Biochemist: The target is small ribosomal subunit protein uS11 from Verrucomicrobiota incertae sedis: MVKGKRVERGFCYITLSFNNTIVSFTDLSGNVISWSSSGKCGFRGSKKCTSYAAQLVVKDASKKALSLGLKNVDIRISGPGSGRDSAIKSVYLEGINIISIRDVTGVPFGGCRPKKQRRV

The starting nanobody, numbered sequentially along its chain, is: QVQLVESGGGLVQAGGSLRLSCAASGSIALIQTMGWYRQAPGKQREVVATSDLKGNINYADSVKGRFTISRDNDKNTVDLQMNNLKPEDTADYYCRARLIPLNGRVSVYWGQGTQVTVSS

Structural biologist: Every structure and binding outcome here is computed rather than measured.

Biochemist: The first trial changes binder Leu53 to Phe and Lys54 to Asn. What happens?

Structural biologist: In CDR2, Leu53 rests against target Tyr92 and hydrogen-bonds to it through the backbone, while Lys54 contacts target Asn97. With the mutations, the modelled interface deteriorates. No reliable pose emerges to explain why.

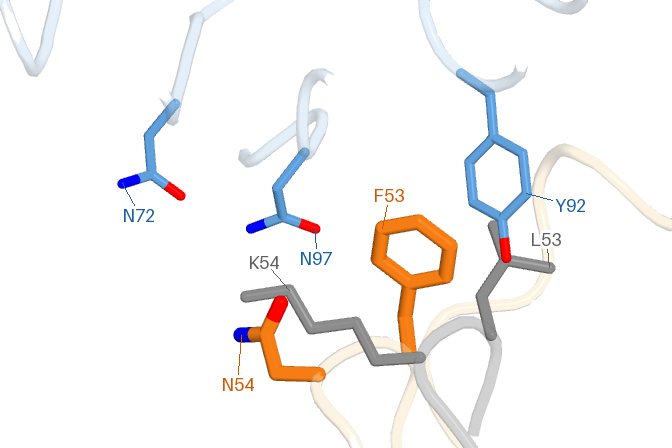
Leu53 to Phe and Lys54 to Asn near target Tyr92 and Asn97, with old side chains gray, new ones orange and target residues blue. Throughout, dashed lines are the polar contacts of just the one model drawn; the discussion ignores those that don't recur across predictions.

Biochemist: What about binder Gln32 to Ile, Leu99 to Pro and Val106 to Ala?

Structural biologist: Gln32 grazes target Ile98, and the others have no stable contact. This is a poorer predicted binder, with uncertain placement. Proline may distort CDR3, but its effect isn't isolated.

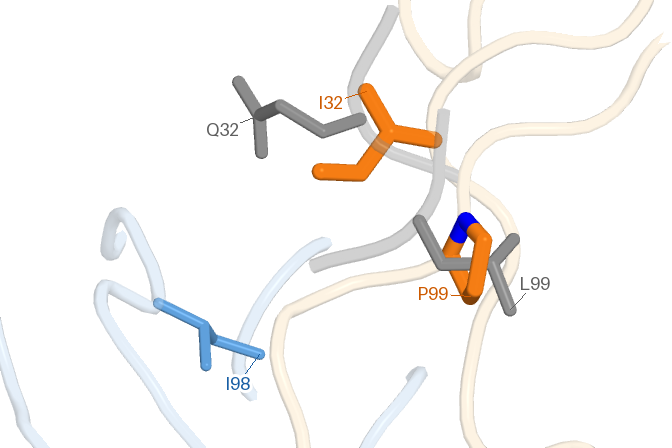
Gln32 to Ile and Leu99 to Pro, with target Ile98.

Biochemist: And Ile100 to Arg with Gly104 to Arg, in CDR3?

Structural biologist: Ile100 lies against target Ile98, Ser100 and Ile101, while Gly104 brushes target Arg102. The modelled interface deteriorates and has no dependable pose. Long, charged side chains plausibly suit this partly hydrophobic stretch badly.

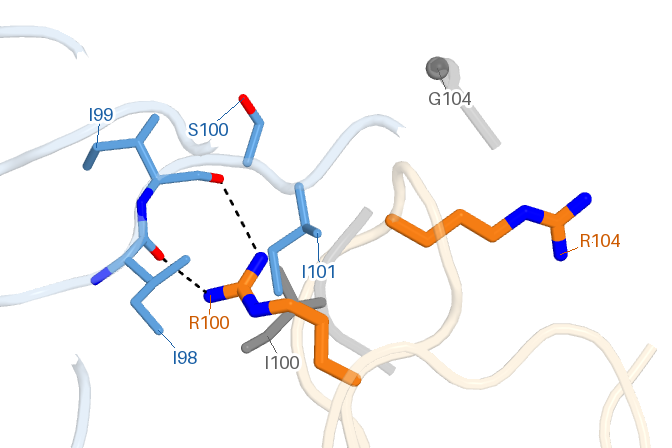
Ile100 to Arg and Gly104 to Arg beside target Ile98 through Ile101.

Biochemist: How do binder Pro101 to Leu and Asn103 to Tyr fare?

Structural biologist: Both original residues make backbone hydrogen bonds with target Ile101. Pro101 also touches target Ser100, and Asn103 bonds to target Asp103's backbone. Predicted binding is about unchanged, so the start remains the running best. In a shifted pose those bonds vanish and Tyr103 leans on target Asp103. New CDR1 contacts with target Lys89 and Tyr92 may compensate.

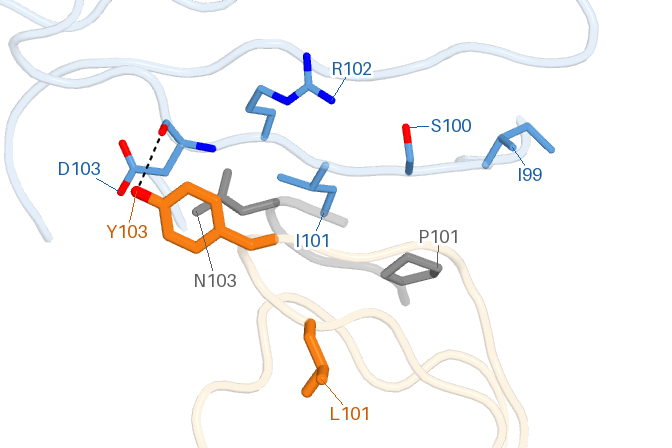
Asn103 to Tyr and Pro101 to Leu along target Ile99 through Asp103.

Biochemist: What follows from binder Ala29 to Leu and Leu102 to Asp?

Structural biologist: Ala29 touches target Lys89, and Leu102 touches target Ile101. The result is a much poorer predicted binder that cannot be placed confidently. Crowding at the target helix or putting a charge beside isoleucine could be responsible.

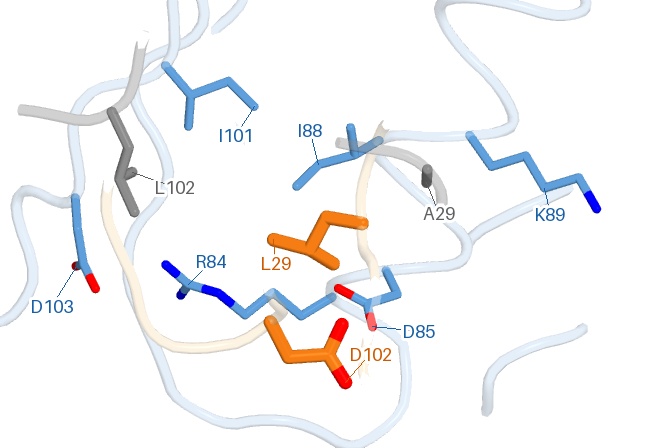
Ala29 to Leu and Leu102 to Asp, overlaid on the earlier pose, near target Lys89 and Ile101.

Biochemist: Next are binder Leu53 to Tyr, Lys54 to Asp and Leu102 to Ile.

Structural biologist: The originals contact target Tyr92, Asn97 and Ile101, respectively. The modelled interface deteriorates, and without a trustworthy pose the cause stays open.

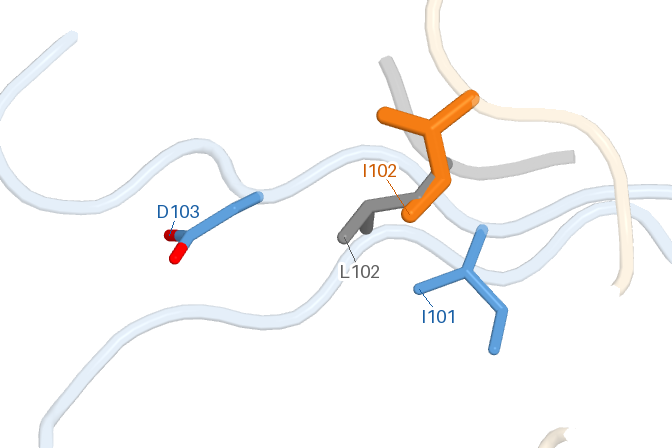
Leu102 to Ile, overlaid on the earlier pose, near target Ile101 and Asp103.

Biochemist: What about binder Leu30 to Ile, Thr33 to Glu and Gly104 to Ser?

Structural biologist: Leu30 sits on target Ile88, Thr33 has no lasting contact, and Gly104 skims target Arg102. The modelled interface improves greatly, making this the running best. The pose shifts: Ile30 reaches target Ile88 and Tyr92, Ser104 pairs its backbone with target Ile101, and Glu33 still lacks a steady partner.

Binder Ala29 gains contact with target Ile101, while Gln32 and Lys54 gain target Tyr92. Lys54 leaves target Asn97, and binder Pro101 and Leu102 respectively lose their bond and close packing with target Ile101. The new seating may cover the hydrophobic surface better, though no single mutation can be credited.

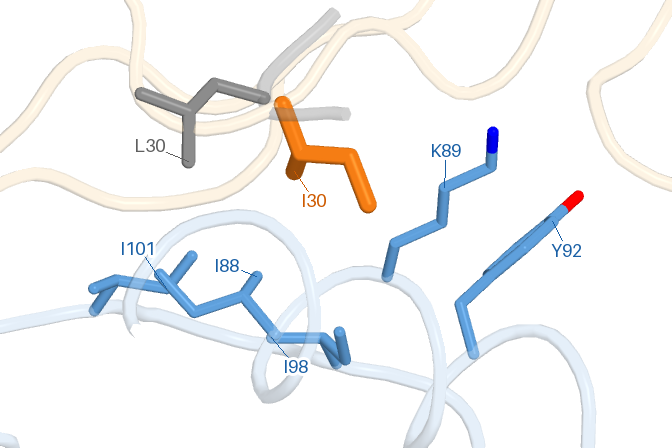
Leu30 to Ile among target Ile88, Tyr92 and Ile101.

Biochemist: From that design, what do binder Ile30 to Leu and Val106 to Ala do?

Structural biologist: Ile30 contacts target Ile88 and Tyr92, and Val106 now lies against target Ile99, their backbones hydrogen-bonded. The modelled interface deteriorates sharply. Leu30 keeps only Ile88, Ala106 disengages, and binder Ser104 loses its backbone bond. Valine may help hold CDR3 along the target strand, although the change at position 30 could contribute.

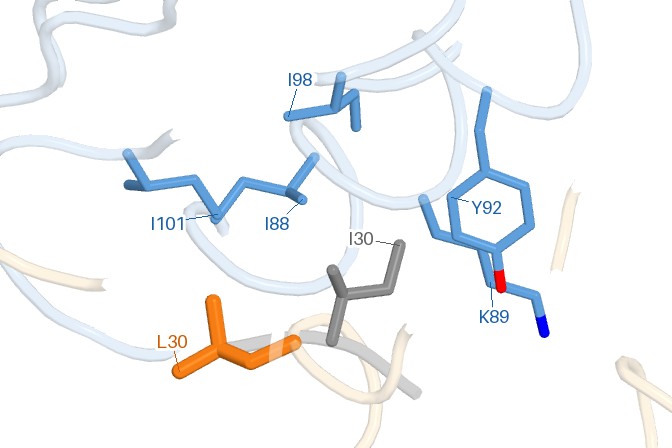
Ile30 to Leu beside target Ile88 and Tyr92.

Biochemist: And binder Leu53 to Val, Leu102 to Ile and Ser104 to Lys?

Structural biologist: Leu53 rests on target Lys89 and Tyr92, Leu102 grazes target Arg84 and Ile101, and Ser104 bonds to that isoleucine's backbone. The variant is a poorer predicted binder. Its contacts are nearly identical, so they don't explain the decline.

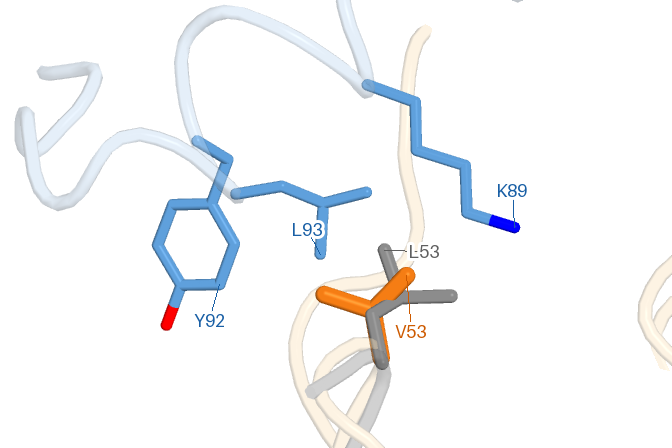
Leu53 to Val near target Lys89, Tyr92 and Leu93.

Biochemist: What happens with binder Leu53 to Glu and Asn103 to Gln?

Structural biologist: Leu53 covers target Lys89 and Tyr92, while Asn103 hydrogen-bonds with target Ile101, Arg102 and Asp103. The modelled interface deteriorates badly, leaving no reliable pose. Glutamate may sacrifice nonpolar packing, and glutamine's extra carbon may misplace its amide.

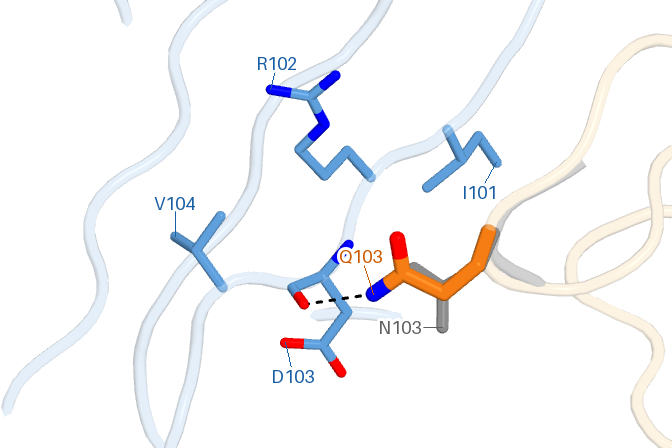
Asn103 to Gln beside target Ile101, Arg102 and Asp103.

Biochemist: How about binder Gln32 to Trp, Leu53 to Asp and Ser104 to Val?

Structural biologist: Gln32 and Leu53 share target Tyr92, Leu53 also meets target Lys89, and Ser104 pairs with target Ile101. This is a far poorer predicted binder, with unresolved placement. Added bulk and charge around the tyrosine are possible causes.

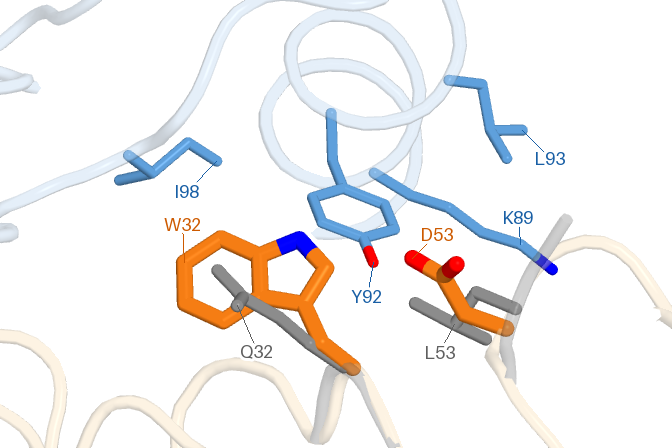
Leu53 to Asp and Gln32 to Trp, overlaid on the earlier pose, around target Lys89 and Tyr92.

Biochemist: Then binder Gln32 to Lys and Arg105 to Pro?

Structural biologist: Gln32 touches target Tyr92, and Arg105 sits near the similarly charged target Arg9. The modelled interface deteriorates markedly, with no convincing pose. Any relief of repulsion may be outweighed by proline constraining the backbone or lysine fitting poorly.

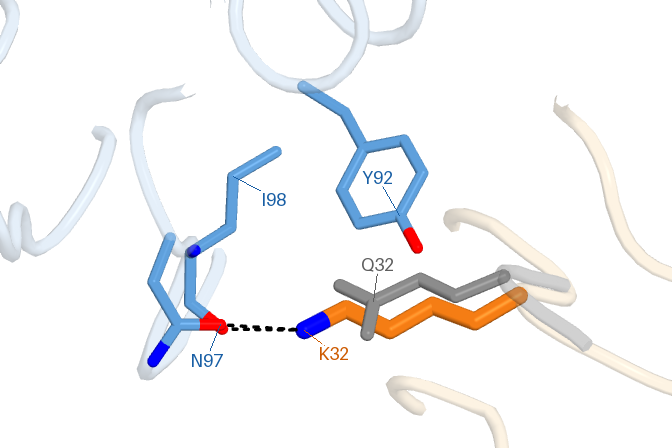
Gln32 to Lys near target Tyr92, Asn97 and Ile98.

Biochemist: What about binder Gln32 to Ile and Ile100 to Val?

Structural biologist: Gln32 meets target Tyr92, while Ile100 spans target Ile98, Ser100 and Ile101. The pair gives a better predicted binder, which becomes the running best. Ile32 keeps Tyr92, although binder Ile30 loses it, and Val100 keeps Ser100 and Ile101. Isoleucine may offer the aromatic ring a better nonpolar partner. However, neither mutation is isolated, and Ile32 also appears in an earlier, poorer combination.

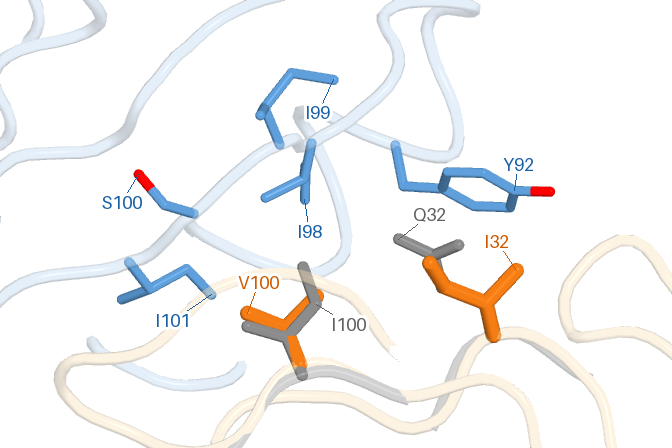
Ile100 to Val and Gln32 to Ile with target Tyr92, Ser100 and Ile101.

Biochemist: From there, what of binder Ala29 to Trp, Leu53 to Trp and Asn103 to Val?

Structural biologist: Ala29 touches target Ile101, Leu53 touches target Lys89 and Tyr92, and Asn103 bonds to target Ile101 and Asp103. The modelled interface deteriorates severely, and the pose is uncertain. The tryptophans may be too large, and valine's side chain cannot hydrogen-bond.

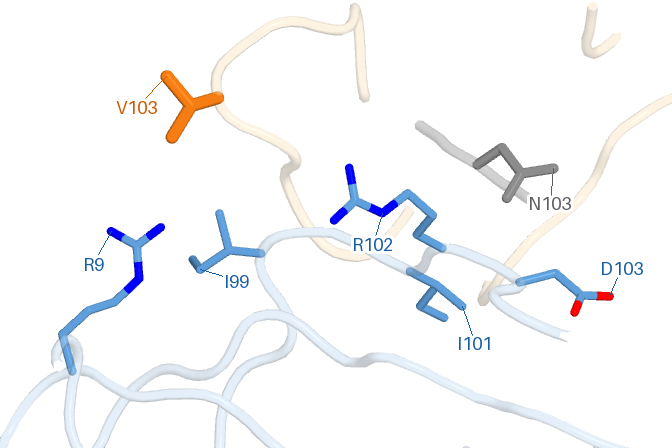
Asn103 to Val, overlaid on the earlier pose, near target Ile101 and Asp103.

Biochemist: And binder Ile30 to Val, Leu53 to Phe and Ser104 to Asp?

Structural biologist: Ile30 contacts target Ile88, Leu53 contacts target Lys89 and Tyr92, and Ser104 pairs with target Ile101. A much poorer predicted binder results. Val30 and Asp104 retain those contacts, while Phe53 trades Lys89 for target Leu93. That small rearrangement doesn't readily explain so large a loss.

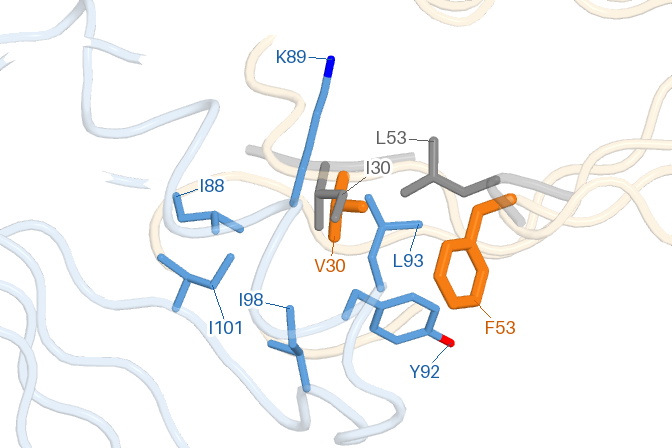
Ile30 to Val and Leu53 to Phe near target Ile88, Lys89, Tyr92 and Leu93.

Biochemist: How do binder Ala29 to His, Leu102 to Ile and Val106 to Ala fare?

Structural biologist: Ala29 rests on target Ile101, Leu102 brushes target Arg84, Ile101 and Asp103, and Val106 packs and pairs with target Ile99. The modelled interface deteriorates steeply. In a shifted pose, Ile102 settles on target Ile101, but His29 and Ala106 lack stable contacts and binder Ser104 loses its bond. This again suggests, without isolating it, an anchoring role for Val106.

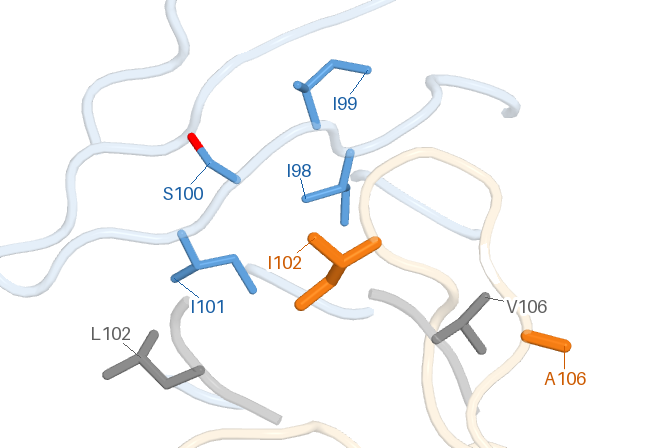
Leu102 to Ile and Val106 to Ala, with the old binder overlaid on the new pose, along target Ile98 through Ile101.

Biochemist: What about binder Ser104 to Asp and Val106 to Thr?

Structural biologist: Ser104 pairs with target Ile101, and Val106 pairs with and lies against target Ile99. This is a far poorer predicted binder, lacking a dependable pose. Added charge and polarity probably sit badly beside those isoleucines.

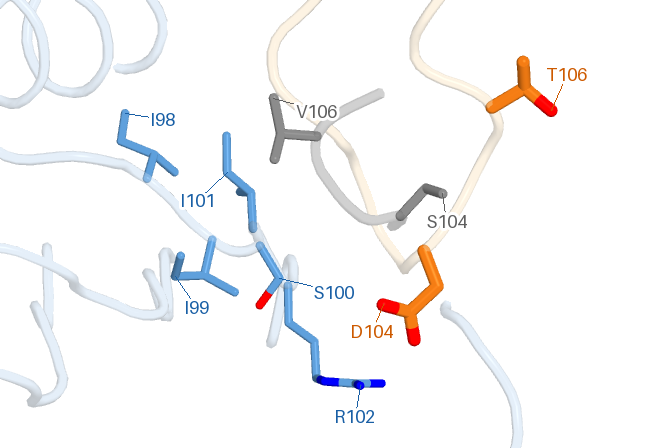
Ser104 to Asp and Val106 to Thr beside target Ile99 and Ile101.

Biochemist: Which design is best overall?

Structural biologist: The one carrying Leu30 to Ile, Gln32 to Ile, Thr33 to Glu, Ile100 to Val and Gly104 to Ser. It has a confidently modelled interface and is a far better predicted binder than the start: QVQLVESGGGLVQAGGSLRLSCAASGSIAIIIEMGWYRQAPGKQREVVATSDLKGNINYADSVKGRFTISRDNDKNTVDLQMNNLKPEDTADYYCRARLVPLNSRVSVYWGQGTQVTVSS

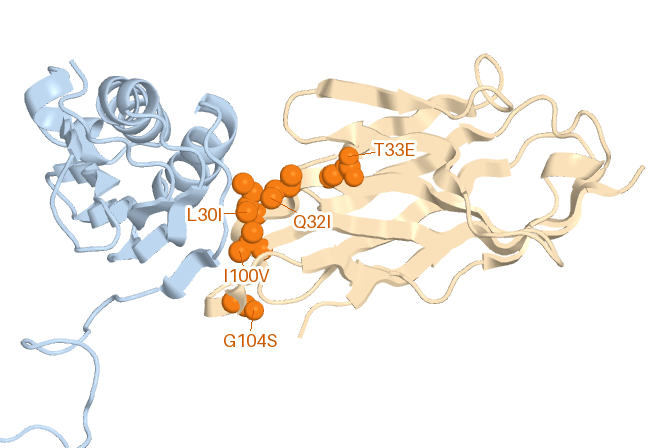
The final complex, with target pale blue, binder pale orange and side chains that differ from the start as orange spheres.

Biochemist: So what does this target want from a binder?

Structural biologist: The predictions favor moderately sized aliphatic side chains against the target helix: binder Ile30 on target Ile88, Ile32 on target Tyr92, and Leu53 across target Lys89 and Tyr92. Binder Lys54 adds packing on target Tyr92 and Leu93.

Along the target strand, they favor backbone pairing supported by compact side chains. Binder Asn103 and Ser104 pair with target Ile101, Asn103 also bonds to target Asp103's backbone, and Val106 pairs and packs with target Ile99. Binder Ala29 and Val100 supply small nonpolar surfaces for target Ile101.

They disfavor bulk at binder position 29, aromatic or acidic residues at 53, charge at 100 or 104, proline at 99 or 105, and smaller or more polar replacements for Val106. Since every trial combines mutations, these individual preferences remain inferences.